The target is elongation factor P from Pseudomonadota: MKEKAVDLRPGWIIQYEGRQFAVLSTRTVKSGTGGGAFIQTEMRNIQTGSKAQTAFRSTDTIERLSTEELECTFLYKEGEDYVFMNMEDYSQITVSAETIGDDVAFLSDGINVRLKLVDGSVLAVEFPTTVICTVVETDPQIKGATATAMDKPAILDNGIRVVVPSFVNVGEKIVIKTATREYSERYKEGK

The starting minibinder is: ESFLERFRELFSQFAEQLAEAFQRQFEEFERNGGKDFEELVRKLFKIFRIMFSVFLELLLREQ

Co-folded model of the target and the binder:
């Protein structure tokens, strides 16, 4: 979809120099030399996470990419790919392990995710804010320590290594923040 | 009837996608030399459970 640079807005995804960028901010700057207005743009490369700044002429043509978010559930692994189902129409969407990255450790049968598509291609998989994991390995609770004693490493049932409070034991279910891979709290059953 | 039309549409989509998912599992099973039939059955049941749960959620959604 082609747009004029004067219309750039934060939140757009654009194609620029063979790469895709998310627009973070824009500022219109008037040229004092009769060249017209410029749109100073701060943007982030979607793949690398690196920030970039550039200036467009207000009349420059910008290729804006279509974005779509689909509520999906994980069905099964197929070879090196992962198959998700769109919860609206049951269509199946295949996503590569490369696209998911290290977050494949959070996949479990029937987990709900949000697929982020740019021009029909899945670019990212957004996991729930938290997931429940079971501790499979950690040191015993430190004797003589208070509840606020030193944190300790733990290995979870999905292979993820996290730091947990000293009172957490093997076999316990804990809540993990997916964005940071950090311990949040012990899981309380009954929900 | 509005409910019957909704049911027919949702069920048709469900059945088509379920069949496609099952076909892919059968093809994978054959590619692996027909090993571990018990795992195949477990996968099919798991896929059915997940898809049927979503089907019911969509069917019973009032909005």
């Amino acid at each position: 979809m082609k747009e004029k640079a004067v219309d750039l807005r934060p939140g757009w995804i654009i194609q620029y120099e063979g790469r895709q960028f998310a627009v973070l901010s824009t500022r219109t700057v008037k040229s004092g030399t009769g060249g017209g207005a410029f749109i100073q743009t701060e943007m982030r490369n979607i793949q690398t996470g690196s920030k970039a700044q550039t200036a467009f002429r207000s009349t420059d043509t910008i290729e804006r990419l279509s974005t779509e978010e689909l509520e999906c559930t994980f069905l099964y692994k197929e070879g090196e790919d992962y198959v998700f189902m769109n919860m609206e129409d049951y269509s199946q969407i295949t996503v590569s392990a490369e696209t998911i990255g290290d977050d494949v450790a959070f996949l479990s049968d029937g987990i709900n995710v949000r697929l982020k598509l740019v021009d029909g291609s899945v670019l990212a998989v957004e996991f729930p804010t938290t997931v429940i994991c079971t501790v499979v390995e950690t040191d015993p609770q430190i004797k003589g320590a208070t509840a606020t004693a030193m944190d300790k490493p733990a290995i979870l049932d999905n292979g993820i290594r996290v730091v947990v409070p000293s009172f957490v034991n093997v076999g316990e279910k804990i809540v993990i923040k997916t964005a940071t891979r950090e311990y949040s709290e012990r899981y309380k059953e009954g929900k | 009837e509005s409910f019957l039309e909704r049911f027919r549409e949702l069920f048709s989509q469900f059945a088509e996608q379920l069949a496609e998912a099952f076909q892919r599992q059968f093809e994978e099973f054959e590619r692996n030399g027909g090993k571990d039939f018990e795992e195949l059955v477990r996968k099919l049941f798991k896929i059915f459970r997940i898809m049927f749960s979503v089907f019911l959620e969509l069917l019973l959604r009032e909005q």

Every structure and every effect on binding described here is a computational prediction, not a measurement.

## Mutant 1: positions 28, 50 and 51

For Glu28→Asp, Ile50→Met and Met51→Thr together, the model expects binding to fall. In the starting design, the binder's Ile50 and Met51 sit on helix 2, where Ile50 rests against the target's Leu75, Asp109 and Gly110, and Met51 against its Met85. Glu28, on helix 1, only grazes the target. The mutant cannot be placed with confidence, so its contacts are unknown. A short, polar threonine may cover Met85 poorly, but no single change can be blamed.

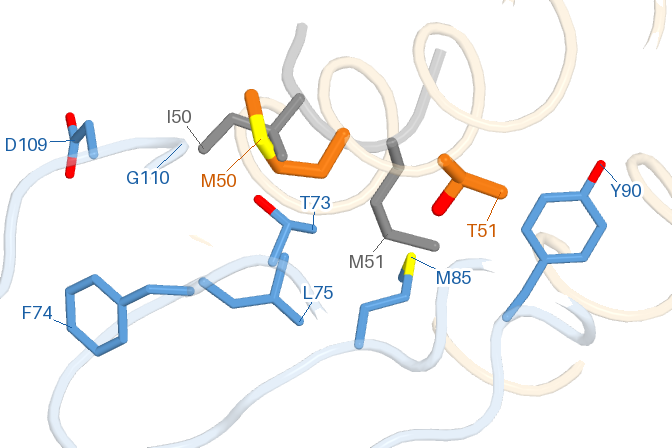
Ile50→Met and Met51→Thr near the target's Leu75, Met85 and Asp109, with old side chains in gray, new ones in orange and target residues in blue. In every panel, a dashed line is a polar contact in that particular model; the text counts only contacts that most of the models share.

## Mutant 2: position 25

Gln25→Leu gives about the same predicted binding. Both side chains lean from helix 1 onto the target's Tyr76, so a greasier residue seems to add little here. The starting design remains the running best.

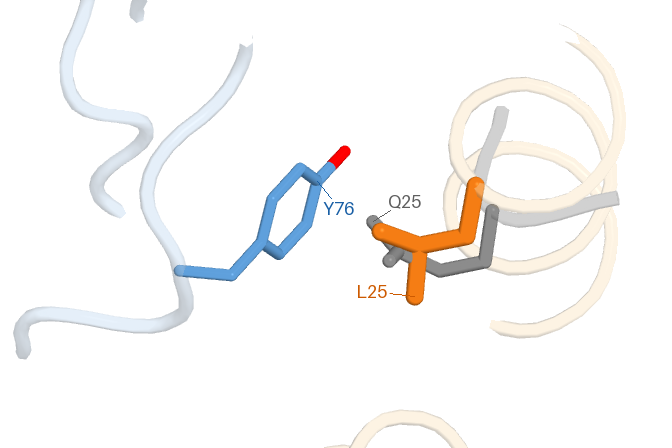
Gln25→Leu beside the target's Tyr76.

## Mutant 3: position 46

Lys46→Ile is likely a wash. Lysine on helix 2 packs against the target's Asp109 and forms a salt bridge with it. Isoleucine keeps only the packing, while the binder's Met51 picks up the target's Leu75. Either the salt bridge is worth little or the new contact offsets its loss. Lys46 stays.

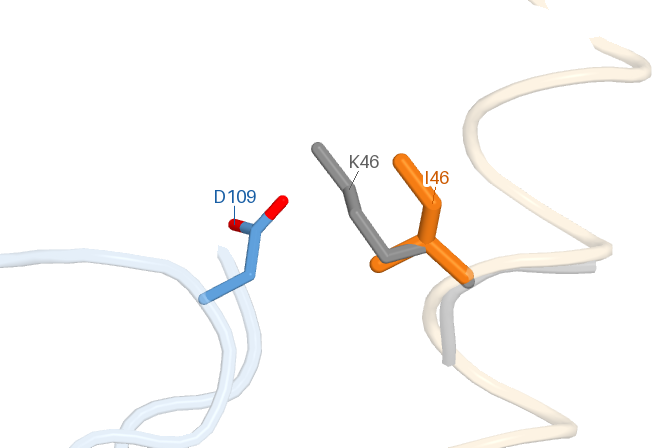
Lys46→Ile beside the target's Asp109.

## Mutant 4: positions 13, 17 and 57

With Gln13→Met, Gln17→Asn and Glu57→Ile, predicted binding increases. On helix 1, Met13 extends the old contact with the target's Tyr90 to include Asp89. Asn17 gives up glutamine's contact with the target's Ser91 and its side-chain hydrogen bonds to Gln92. It keeps Tyr90 and a backbone hydrogen bond to Gln92, and adds a bond to the backbone of Asp89. On helix 2, Glu57 only skims the target's Met87, and Ile57 has no lasting contact.

Elsewhere, the binder's Arg24 gains a hydrogen bond to Gln92, and its Phe55 trades packing on Tyr90 for a backbone hydrogen bond. A closer fit around Asp89 and Tyr90 could explain the gain, though the credit cannot be divided. All three changes enter the running best.

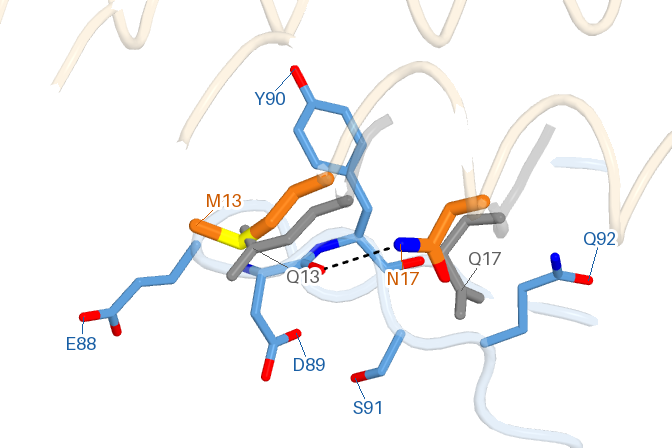
Gln13→Met and Gln17→Asn along the target's stretch from Glu88 to Gln92.

## Mutant 5: position 10

The sequence containing Leu10→Lys is predicted to bind about as tightly as the running best. Leucine at this helix 1 position has no steady contact, and lysine only brushes the target's Tyr90. The binder's Phe55 loses its backbone hydrogen bond to that tyrosine at no apparent cost. The change is dropped.

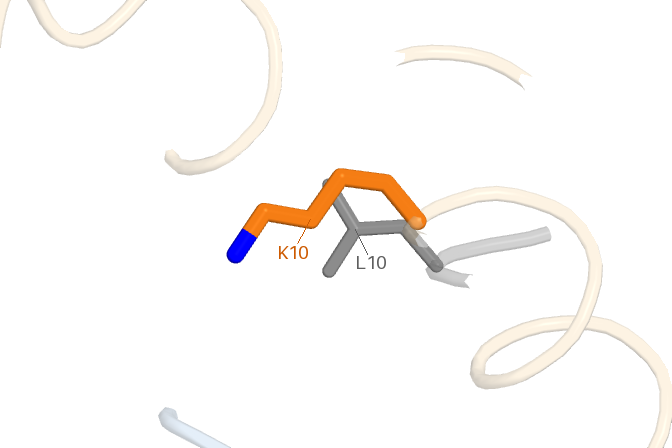
Leu10→Lys, with no target residue close enough to be drawn.

## Mutant 6: positions 17, 46 and 54

For Asn17→Ile, Lys46→Tyr and Val54→Met, the model expects binding to fall sharply. Isoleucine cannot make Asn17's side-chain hydrogen bond to the target's Asp89, and tyrosine replaces the charge facing its Asp109 with a bulky ring. Val54, on helix 2, nestles among the target's Met85, Met87 and Tyr90, where methionine may be too long. No reliable pose emerges to separate these possibilities, and the mutant is set aside.

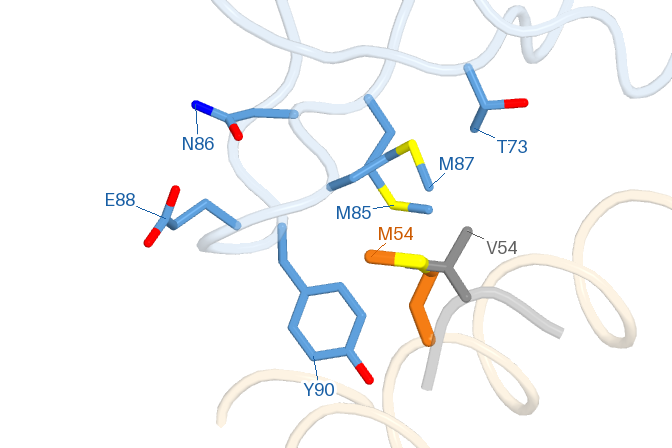
Val54→Met among the target's Met85, Met87 and Tyr90.

## Mutant 7: position 17

Asn17→Trp makes a far worse binder in the prediction. Tryptophan spreads over the target's Tyr90, Ser91 and Gln92, but the hydrogen bonds to Asp89 and Gln92 disappear. This part of the target offers polar groups, and covering them with a large ring apparently does not replace pairing with them. Asn17 stays.

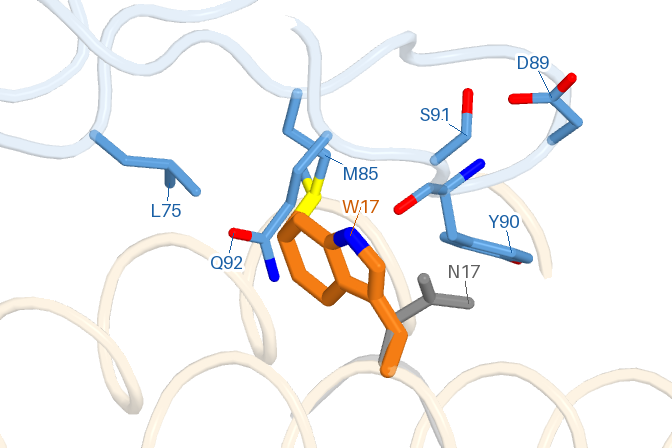
Asn17→Trp against the target's Tyr90, Ser91 and Gln92.

## Mutant 8: position 58

Leu58→Asn is likely an improvement. Near the end of helix 2, leucine simply packs against the target's Tyr90. Asparagine hydrogen-bonds to both Tyr90 and the backbone of the target's Met87. The binder's Met51 also shifts its contact from Tyr90 to Leu75, and Phe55 loses its backbone bond to Tyr90.

An amide can both donate and accept hydrogen bonds, which probably suits this target loop better than a purely hydrophobic side chain. Asn58 joins the running best.

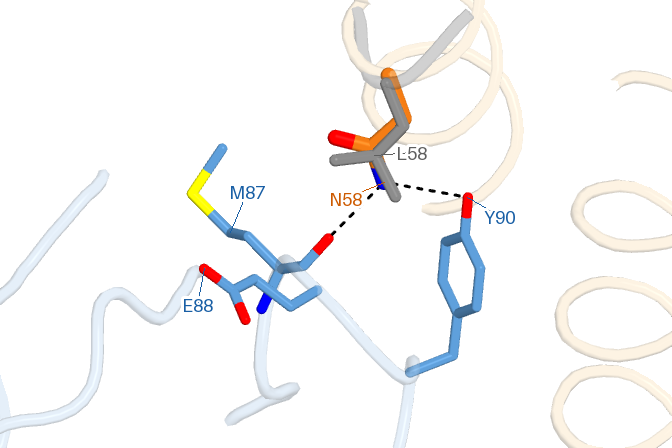
Leu58→Asn beside the target's Met87, Glu88 and Tyr90.

## Mutant 9: position 46

Lys46→Phe brings a large decrease in predicted binding. The ring touches the target's Leu75 and Asp109, but the salt bridge goes. The binder's Ile50 also loses Asp109 and Gly110, and its Met51 loses Leu75.

Isoleucine gave up the same salt bridge without harm, so the likelier problem is a bulky ring disturbing its neighbors' packing. That would also fit the poor showing of the mutant carrying Tyr46. Lysine stays.

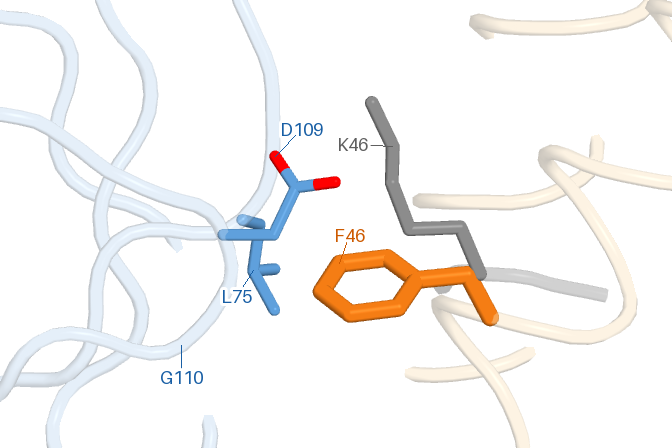
Lys46→Phe near the target's Leu75, Asp109 and Gly110.

## Mutant 10: position 10

The sequence containing Leu10→His is predicted to bind the target more tightly. In the running best, leucine only grazes the target's Tyr90, whereas histidine both packs against it and hydrogen-bonds to it. Lysine managed neither here, which suggests that the gain comes from the fit of a compact polar ring more than from polarity alone. His10 is carried forward.

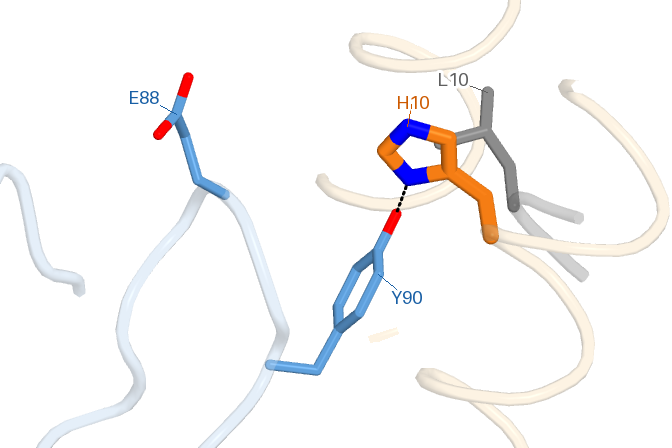
Leu10→His near the target's Glu88 and Tyr90.

## Mutant 11: positions 17, 21 and 55

For Asn17→Lys, Ala21→Ser and Phe55→Tyr, the model expects binding to fall. Lys17 lies against the target's Tyr90 and Ser91 but lacks Asn17's backbone hydrogen bond to Gln92. On helix 1, Ser21 bonds to Gln92 where alanine made only a glancing contact, and on helix 2, Tyr55 packs against Tyr90 as phenylalanine did. The binder's Gln25 gains a hydrogen bond to the target's Tyr76, while its Met51 loses Leu75.

The new bonds do not rescue the design. Losing Asn17 is a plausible cause, given the tryptophan result, but it is not isolated here. None of the changes is kept.

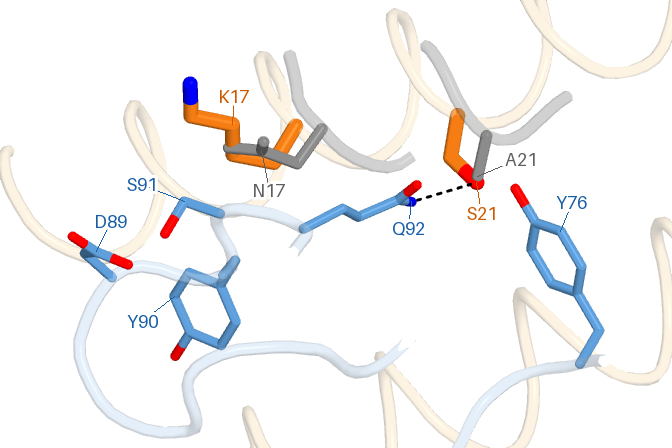
Asn17→Lys and Ala21→Ser near the target's Tyr90, Ser91 and Gln92.

## Mutant 12: positions 20, 24 and 25

Glu20→Ala, Arg24→Phe and Gln25→Glu give a far worse predicted binder. All three lie on helix 1. Arg24 forms a salt bridge with the target's Glu78 and a hydrogen bond with its Tyr76, while Phe24 merely rests on Glu78. Position 25 goes from packing against Tyr76 to holding a negative charge near Glu78. Ala20 loses only a faint contact with the target's Gln92.

Farther away, the binder's His10 stops packing on Tyr90 and its Met51 loses Leu75. Replacing attraction to Glu78 with repulsion is a reasonable explanation, although the changes cannot be judged separately. The running best is unchanged.

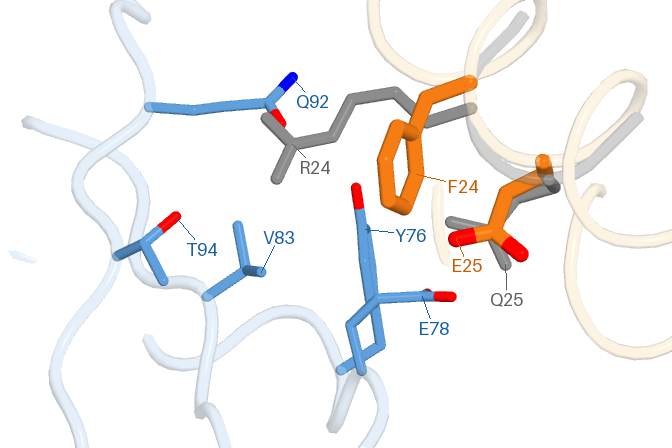
Arg24→Phe and Gln25→Glu beside the target's Tyr76 and Glu78.

## Mutant 13: position 51

Met51→Phe is likely a wash. Phenylalanine keeps methionine's contacts with the target's Leu75 and Met85 and also reaches Tyr90, while the binder's Ile50 picks up the target's Thr73. This hydrophobic patch seems to have room for a ring, but the contacts do not explain why the extra packing earns nothing. Met51 stays.

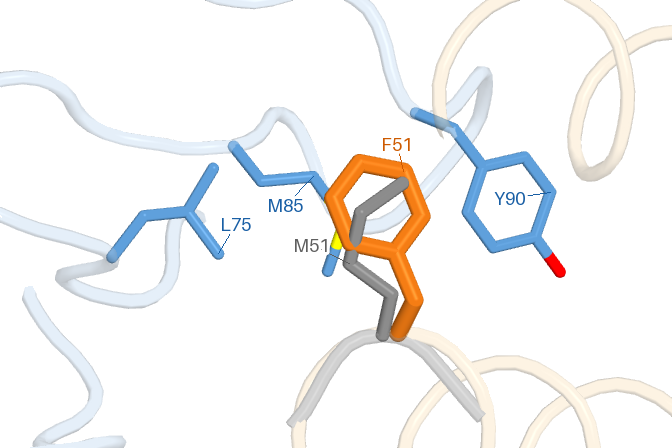
Met51→Phe against the target's Leu75, Met85 and Tyr90.

## Mutant 14: positions 45, 50 and 51

With Phe45→Glu, Ile50→Leu and Met51→Phe, predicted binding is essentially unchanged. Position 45, on helix 2, has no steady target contact before or after. Leu50 keeps the target's Leu75 and Gly110 but lets go of Asp109, and Phe51 again adds Tyr90. The patch appears to tolerate some exchange of hydrophobic shapes, but the running best stands.

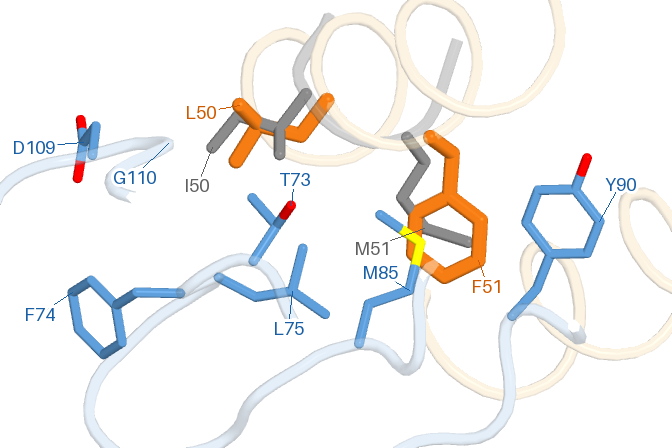
Ile50→Leu and Met51→Phe near the target's Leu75, Met85, Tyr90 and Gly110.

## Mutant 15: position 14

The sequence containing Phe14→Gln is predicted to bind far more loosely. Phenylalanine on helix 1 packs against the target's Tyr90. Glutamine touches both Tyr90 and Asp89, but the binder shifts on the target. Its Met13 loses Asp89 and Tyr90, and its Asn17 loses the backbone hydrogen bond to Gln92.

New contacts from Asn17, Leu18 and Ala21 to the target's Ser91, Tyr90 and Gln92, respectively, do not compensate. The aromatic ring probably holds helix 1 in place for its neighbors, and Phe14 stays.

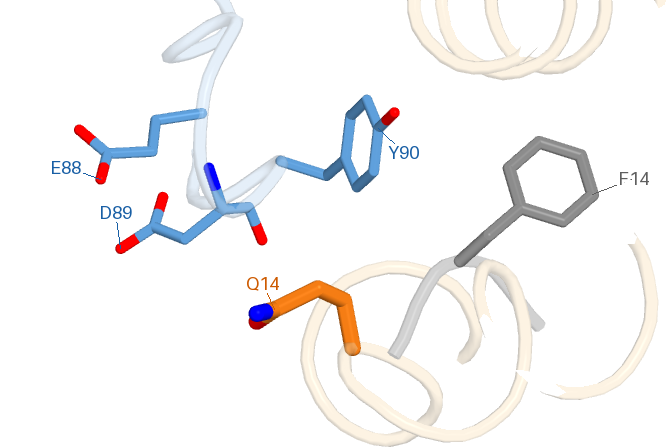
Phe14→Gln near the target's Glu88, Asp89 and Tyr90, with the old binder laid onto the new pose.

## Mutant 16: positions 20, 25 and 54

For Glu20→Asp, Gln25→Glu and Val54→Ser, the model expects binding to fall steeply. It finds no dependable pose, so any explanation rests on the old contacts. Glu20 scarcely meets the target's Gln92, but Glu25 could again bring a negative charge near its Glu78. Serine would also put a small polar group where valine packs among the target's Met85, Met87 and Tyr90. Either could hurt, and the mutant is dropped.

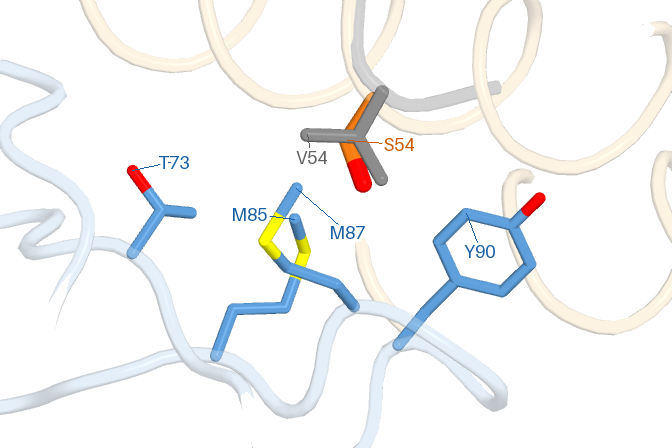
Val54→Ser near the target's Met85, Met87 and Tyr90, with the mutant laid onto the earlier design's pose.

## The resulting design

The best design overall is mutant 10: ESFLERFREHFSMFAENLAEAFQRQFEEFERNGGKDFEELVRKLFKIFRIMFSVFLINLLREQ

It carries Leu10→His, Gln13→Met, Gln17→Asn, Glu57→Ile and Leu58→Asn. Its predicted binding is far better than that of the starting design, and its interface is modelled with confidence.

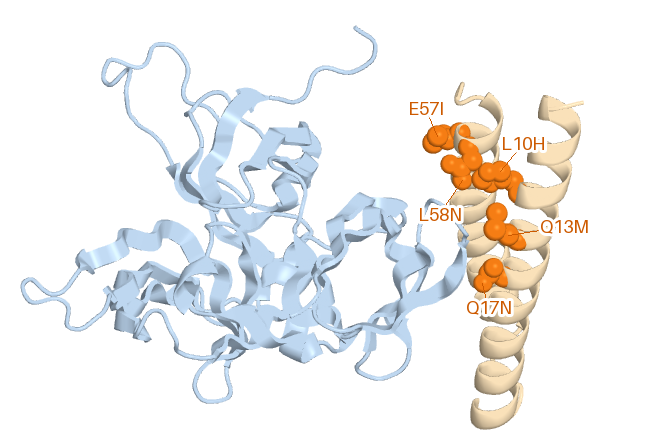
The whole final complex, with the target in pale blue, the binder in pale orange and the side chains that differ from the start as orange spheres.

## What this target wants

The predictions favor a binder that surrounds the target's Tyr90 with both packing and hydrogen bonds. The binder's Met13, Phe14, Val54 and Phe55 supply packing, with the ring at 14 especially important. His10 and Asn58 add hydrogen bonds, and each improves predicted binding as a single change. Position 17 seems to prefer a small amide near the target's Gln92, since every mutant replacing Asn17 fares worse.

On the target's Leu75 and Met85 patch, the predictions favor hydrophobic side chains at binder positions 50, 51 and 54, with no gain from enlarging 51. Around the target's Tyr76 and Glu78, the best design uses a hydrophobic Ile47, an uncharged Gln25 and a positive Arg24. Facing the target's Asp109, position 46 accepts lysine or isoleucine.

The clearest things to avoid are tryptophan at 17, phenylalanine at 46 and glutamine at 14, each of which touches more of the target yet is predicted to bind far worse. More tentatively, because they appear only alongside other changes, the predictions argue against losing Arg24, placing an acid at 25, putting threonine at 51, or replacing Val54 with something longer or polar.